Client: The target is a bacterial MmgE/PrpD family protein, with this sequence: MAYELELLEAKIPEPFNGSLKLGINHSGKQAATLDLTWTKENFTAQFNGFGPGMPEPAHPTHFIKAAIDAINTNKQSPNESVENVFARLSPSFEI

The starting nanobody is: QWQLVESGGGLVQAGGSLRLSCTASGRDLSLINTGWYRQTAGNEREWVAYIDFFGSTEYADSVKGRFTISRDNAKNTVYLQMNSLKPEDTAVYYCAARALTIGGSVPGGPPRSWGQGTPVTVSS

Consultant: Every structure and effect on binding discussed here comes from computational prediction, and none is measured.

Client: What does F54D, in the binder's CDR2, do?

Consultant: It gives a poorer predicted binder, so the start remains the reference. An aromatic ring gives way to a small acid, but neither design is placed reliably on the target, so contacts cannot explain the result.

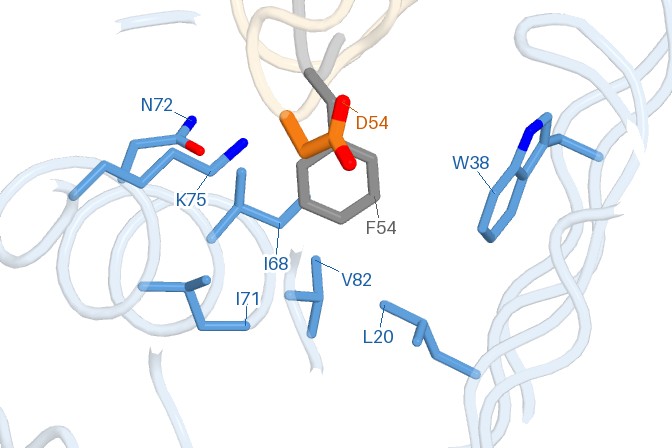
F54D, with the old side chain gray, the new one orange, and target residues including Leu20, Trp38 and Val82 blue. Each close-up shows one of several predicted models, with close polar atoms joined by dashes; the text goes by what most predictions agree on, which may be fewer bonds.

Client: What about L31W in CDR1 together with S56N in CDR2?

Consultant: The pair is computed to be unfavorable and is dropped. The binding geometry is still uncertain, and the two replacements cannot be judged separately.

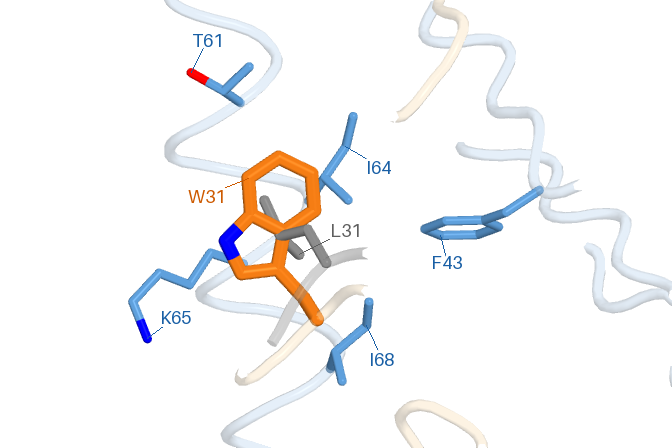
L31W near target Phe43, Ile64, Lys65 and Ile68.

Client: And P110T, in CDR3?

Consultant: Predicted binding is about the same, so the reference keeps its proline. With either residue, there is no dependable interface to interpret.

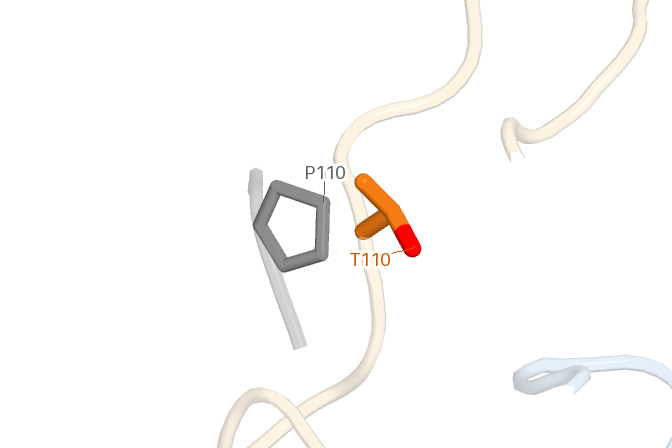
P110T, with no target residue near enough to show.

Client: How does I32S, in CDR1, fare?

Consultant: It is predicted to stabilize the complex and becomes the reference. The nanobody now takes up a credible position, although its Ser32 makes no consistent contact with the target. The benefit may be indirect, perhaps because the beta-branched isoleucine hinders a useful loop shape.

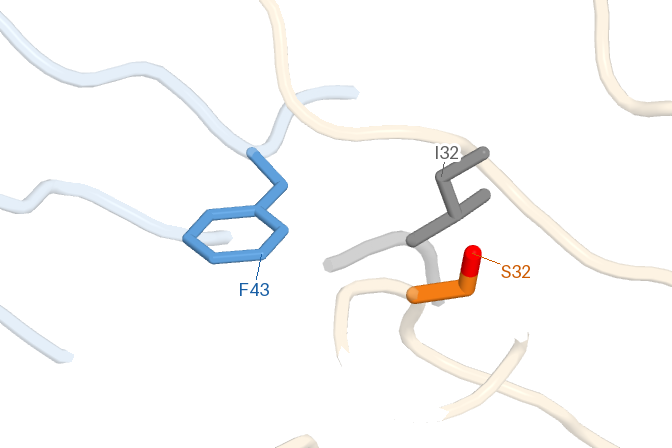
I32S near target Phe43.

Client: What does P110T do in this background?

Consultant: The modelled interaction gets stronger, and Thr110 is carried forward. Binder Pro110 only grazes target Glu41 and Asn42. Threonine rests against Asn42 and hydrogen bonds to the backbones of Glu41 and Phe43, including a main-chain pairing with Glu41. Binder Asn33 also gains contact with target Phe43. Threonine offers a hydroxyl and a backbone NH that proline lacks, which apparently matter once the nanobody is seated.

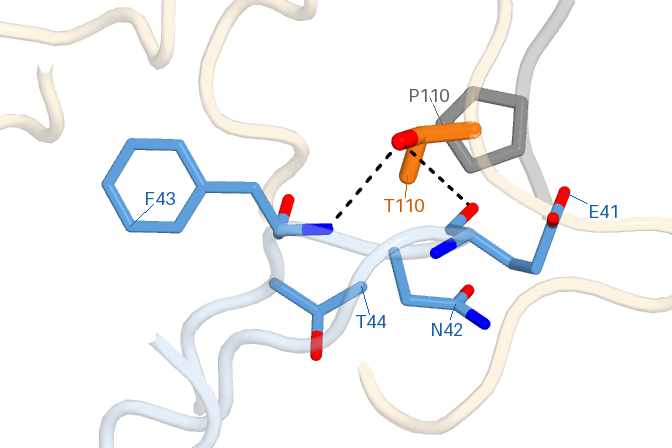
P110T beside target Glu41, Asn42, Phe43 and Thr44.

Client: What happens with L100W, in CDR3?

Consultant: This variant is predicted to bind worse, so Leu100 stays. The leucine lies against target Phe43, Thr44, Ala45 and Ile64. Tryptophan reaches target Leu36 and Trp38 but gives up Ala45, while binder Thr110 loses its packing with target Asn42. The larger ring may nudge the loop out of place.

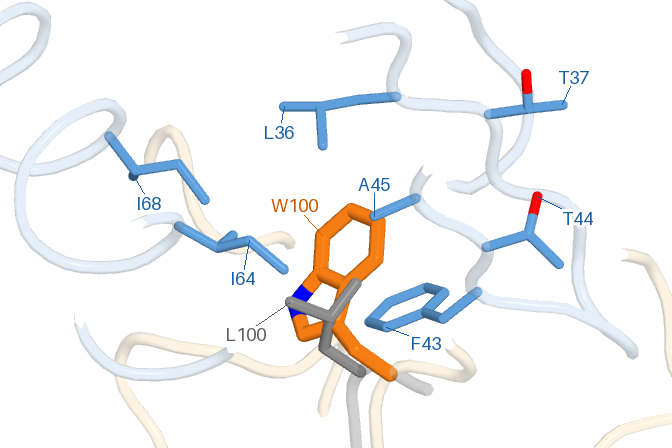
L100W among target Leu36, Phe43, Ala45 and Ile64.

Client: And G103D, further along that loop?

Consultant: It is computed to be unfavorable and is not kept. The main-chain bond to target Ala45 survives, and binder Arg112 gains a salt bridge with target Glu41. However, binder Thr110 loses its main-chain pairing with Glu41 and its contact with target Asn42, and binder Asn33 leaves target Phe43. Glycine's flexibility may let the loop make these contacts together.

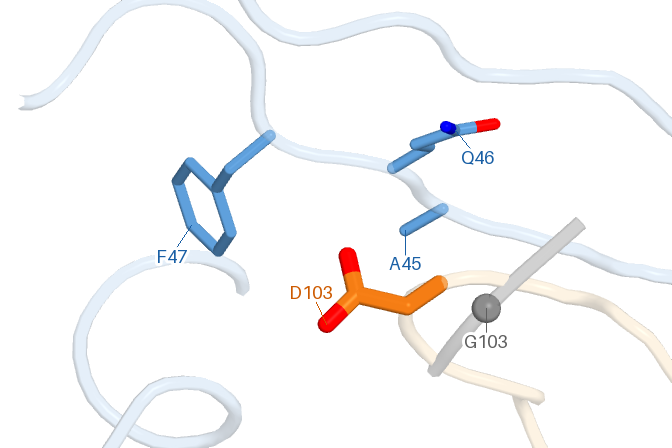
G103D beside target Ala45, Gln46 and Phe47.

Client: What comes of F54L?

Consultant: It makes a far better predicted binder, which becomes the reference. Binder Phe54 sits against target Leu20, Trp38, Ile71 and Val82, with its backbone hydrogen bonded to Lys75. Leucine keeps all of these except Ile71. No added contact explains the gain, but a smaller, more adaptable hydrophobic side chain may fit this pocket with less strain.

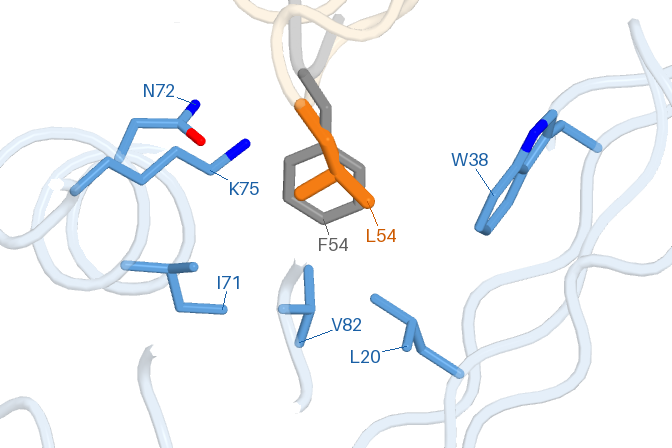
F54L among target Leu20, Trp38, Ile71 and Val82.

Client: And L54Q at the same position?

Consultant: The modelled interaction gets much weaker, so Leu54 stays. Glutamine only skims the pocket, and the backbone bond to target Lys75 goes. Binder Ile102 gains target Thr61, while binder Leu31 loses target Ile68. Glutamine is close to leucine in size, so the likely problem is a polar amide in oily surroundings.

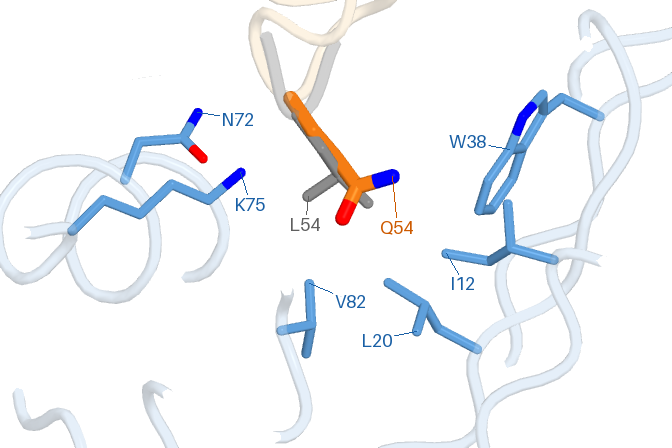
L54Q among target Leu20, Trp38, Lys75 and Val82.

Client: What does R98G, in CDR3, do?

Consultant: It is predicted to destabilize the complex severely and is dropped. Binder Arg98 hydrogen bonds to the backbones of target Lys40 and Glu41 and lies along Glu41, Asn42 and Phe43. Glycine hardly reaches that stretch. Contacts shift elsewhere too, including a new salt bridge from binder Asp28 to target Lys65, but these seem unable to replace arginine's long, hydrogen-donating side chain.

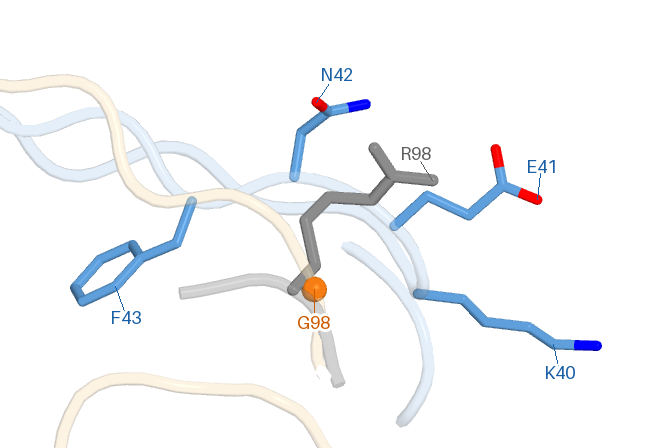
R98G beside target Lys40, Glu41, Asn42 and Phe43.

Client: How about T57N, in CDR2?

Consultant: The modelled interaction is essentially unchanged, and the reference stands. Both small polar residues merely brush target Asn79, suggesting a peripheral position.

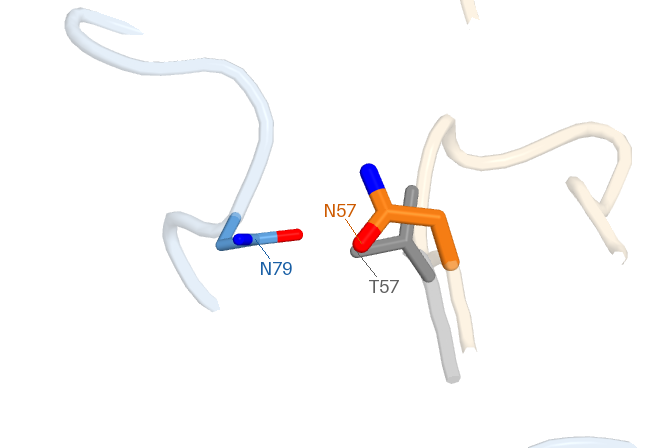
T57N near target Asn79.

Client: What about L31F with S32I, both in CDR1?

Consultant: That variant is predicted to bind much worse, and neither replacement is kept. Binder Phe31 retains leucine's contacts with target Lys65 and Ile68 and adds Thr61, while binder Ile32 finds no steady partner. Binder Asp28 gains a salt bridge, but binder Asn33, Arg98 and Val106 lose contacts at target Asn42 or Phe43. The earlier I32S result casts suspicion on isoleucine, though phenylalanine may contribute.

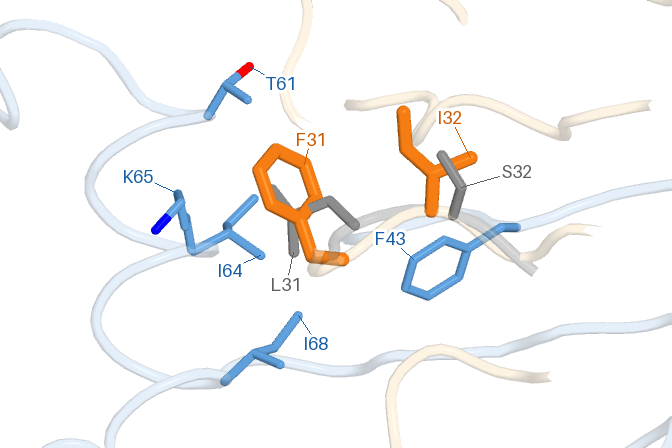
L31F and S32I near target Phe43, Thr61, Lys65 and Ile68.

Client: And the neighboring N33F?

Consultant: It is a poorer predicted binder, so Asn33 stays. Asparagine touches target Phe43, whereas phenylalanine meets Trp38. Binder Arg98 and Thr110 lose their packing with target Asn42, and Thr110 its bond to the Phe43 backbone. Extra bulk here may disturb CDR3.

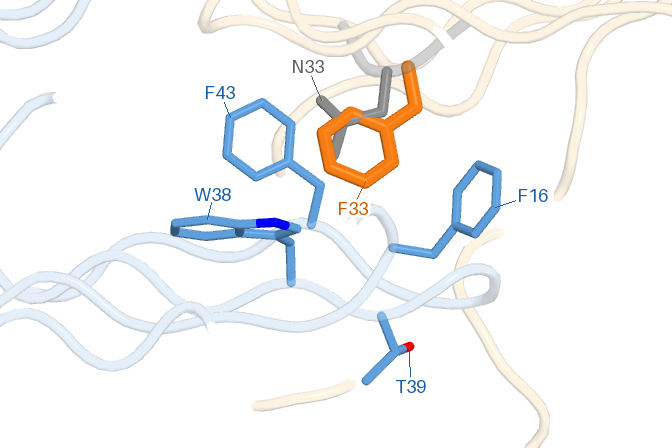
N33F near target Phe16, Trp38, Thr39 and Phe43.

Client: How does F53L, in CDR2, fare?

Consultant: The replacement is computed to be unfavorable, and Phe53 is retained. Leucine still contacts target Trp38, Phe43 and Ile68 and keeps the backbone bond to Asn72. Yet despite some gains elsewhere, binder Leu54 loses target Trp38 and Val82. The ring may help hold its neighbor in the pocket.

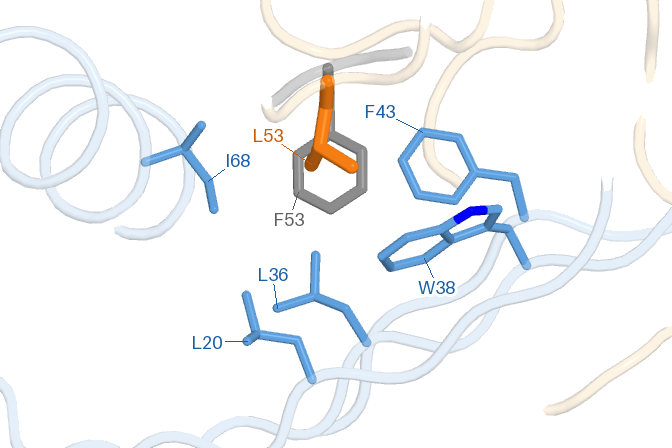
F53L among target Leu36, Trp38, Phe43 and Ile68.

Client: What happens with S32L in CDR1 plus D52N in CDR2?

Consultant: Together they are predicted to stabilize the complex greatly, and both enter the reference. Binder Leu32, like serine, only grazes target Phe43. Binder Asp52 scarcely meets target Trp38, whereas Asn52 hydrogen bonds to the backbone of target Pro15. Binder Ser30 also gains a hydrogen bond to target Asp69, though binder Leu31 loses target Ile68. An amide can donate to a backbone carbonyl where a carboxylate cannot, which is a plausible explanation, but neither replacement can be credited alone.

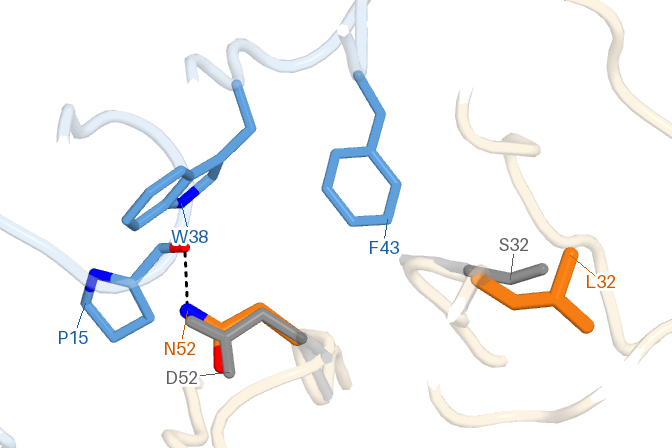
D52N and S32L near target Pro15, Trp38 and Phe43.

Client: And S56I in CDR2 plus T110H in CDR3?

Consultant: The modelled interaction gets far weaker, so both are dropped. Binder residue 56 touches target Pro15 either way. Binder His110 lacks threonine's hydrogen bonds to target Glu41 and Phe43 and its packing with Asn42. Binder Val106 also loses its bond to Asn42, although binder Arg98 gains a salt bridge with Glu41. This points toward a poor fit for histidine, without clearing isoleucine.

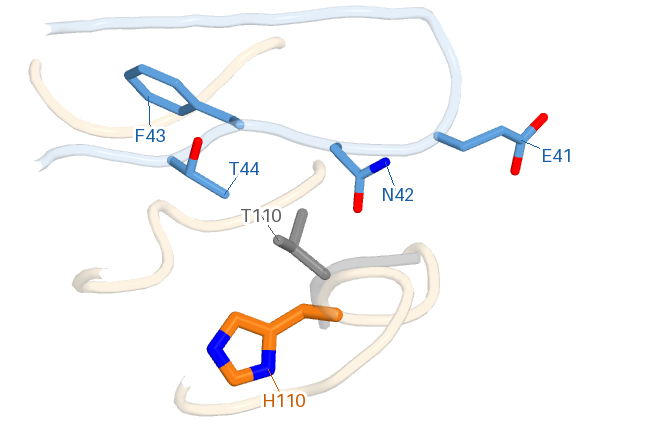
T110H beside target Glu41, Asn42, Phe43 and Thr44.

Client: What does L100K do?

Consultant: It is computed to be highly unfavorable, and the reference holds. Binder Leu100 nestles against target Phe43, Ala45 and Ile64, but with lysine the nanobody can no longer be placed reliably. The cost of burying a charge on that nonpolar patch is a likely cause.

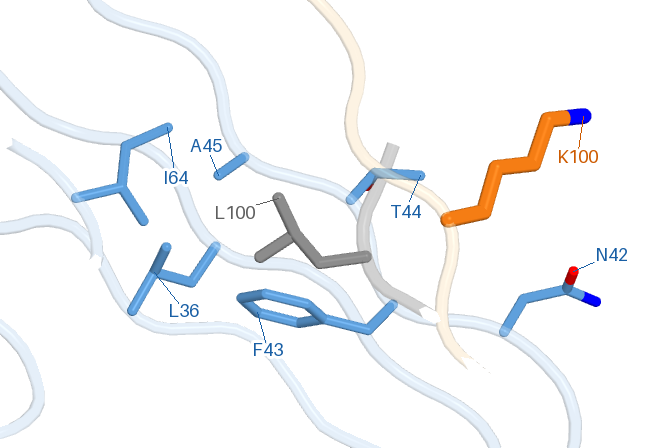
L100K with target Leu36, Phe43, Ala45 and Ile64.

Client: How about S30V, in CDR1?

Consultant: This variant is predicted to bind far worse, so Ser30 stays. Serine hydrogen bonds to target Asp69, while valine, lacking a hydroxyl, leans on target Lys65. Binder Thr110 also loses its packing with target Asn42 and its bond to Phe43. Nonpolar contact seems a poor substitute for the polar link to this helix.

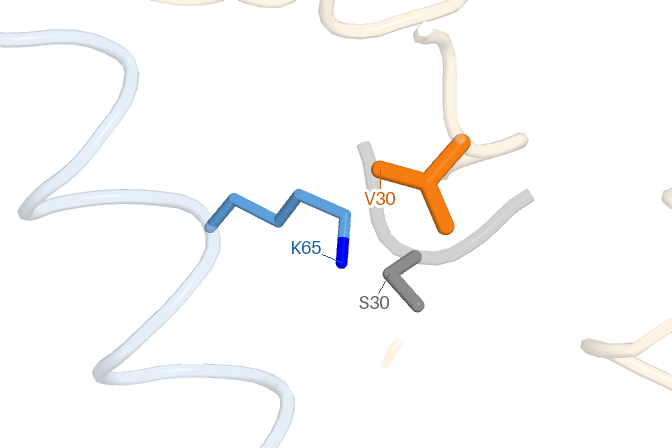
S30V near target Lys65, with the old binder superimposed on the new pose.

Client: Which design ranks highest overall?

Consultant: The one carrying I32L, D52N, F54L and P110T relative to the start. It is a far better predicted binder, with a confidently modelled interface, and its sequence is: QWQLVESGGGLVQAGGSLRLSCTASGRDLSLLNTGWYRQTAGNEREWVAYINFLGSTEYADSVKGRFTISRDNAKNTVYLQMNSLKPEDTAVYYCAARALTIGGSVPGGTPRSWGQGTPVTVSS

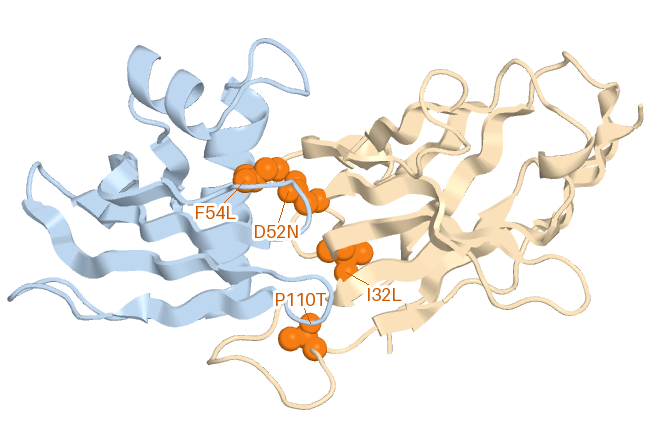
The whole final complex, with the target pale blue, the binder pale orange, and side chains that differ from the start as orange spheres.

Client: So what does this target want from a binder?

Consultant: The predictions favor well-fitted hydrophobic side chains surrounded by hydrogen bonds. In CDR2, that means aromatic Phe53 against target Trp38, Phe43 and Ile68, and aliphatic Leu54 against target Leu20, Trp38 and Val82. Nearby, binder Trp47, Tyr50, Ser56 and Glu58 cover the target loop at Pro15 and Phe16, where binder Asn52 supplies a neutral hydrogen bond donor.

In CDR3, they favor medium-sized Leu100 on target Phe43, Ala45 and Ile64. Long Arg98 and small, polar Thr110 bond to the target backbone between Lys40 and Phe43, while binder Thr101 and flexible Gly103 pair with the adjoining target strand. In CDR1, they favor the Ser30 hydroxyl facing target Asp69 and a compact Asn33 against target Phe43. Binder Leu32 and Asn52 are supported only as a pair.

On the binder, the predictions argue against polar residues at 54, lysine at 100, large rings at 33 or 100, and shrinking Phe53 or Arg98. They also disfavor valine at 30, isoleucine at 32, aspartate at 103, and proline or probably histidine at 110. New salt bridges appear in several poorer predicted binders, so they seem a bad trade for close packing and hydrogen bonds to the target's backbone.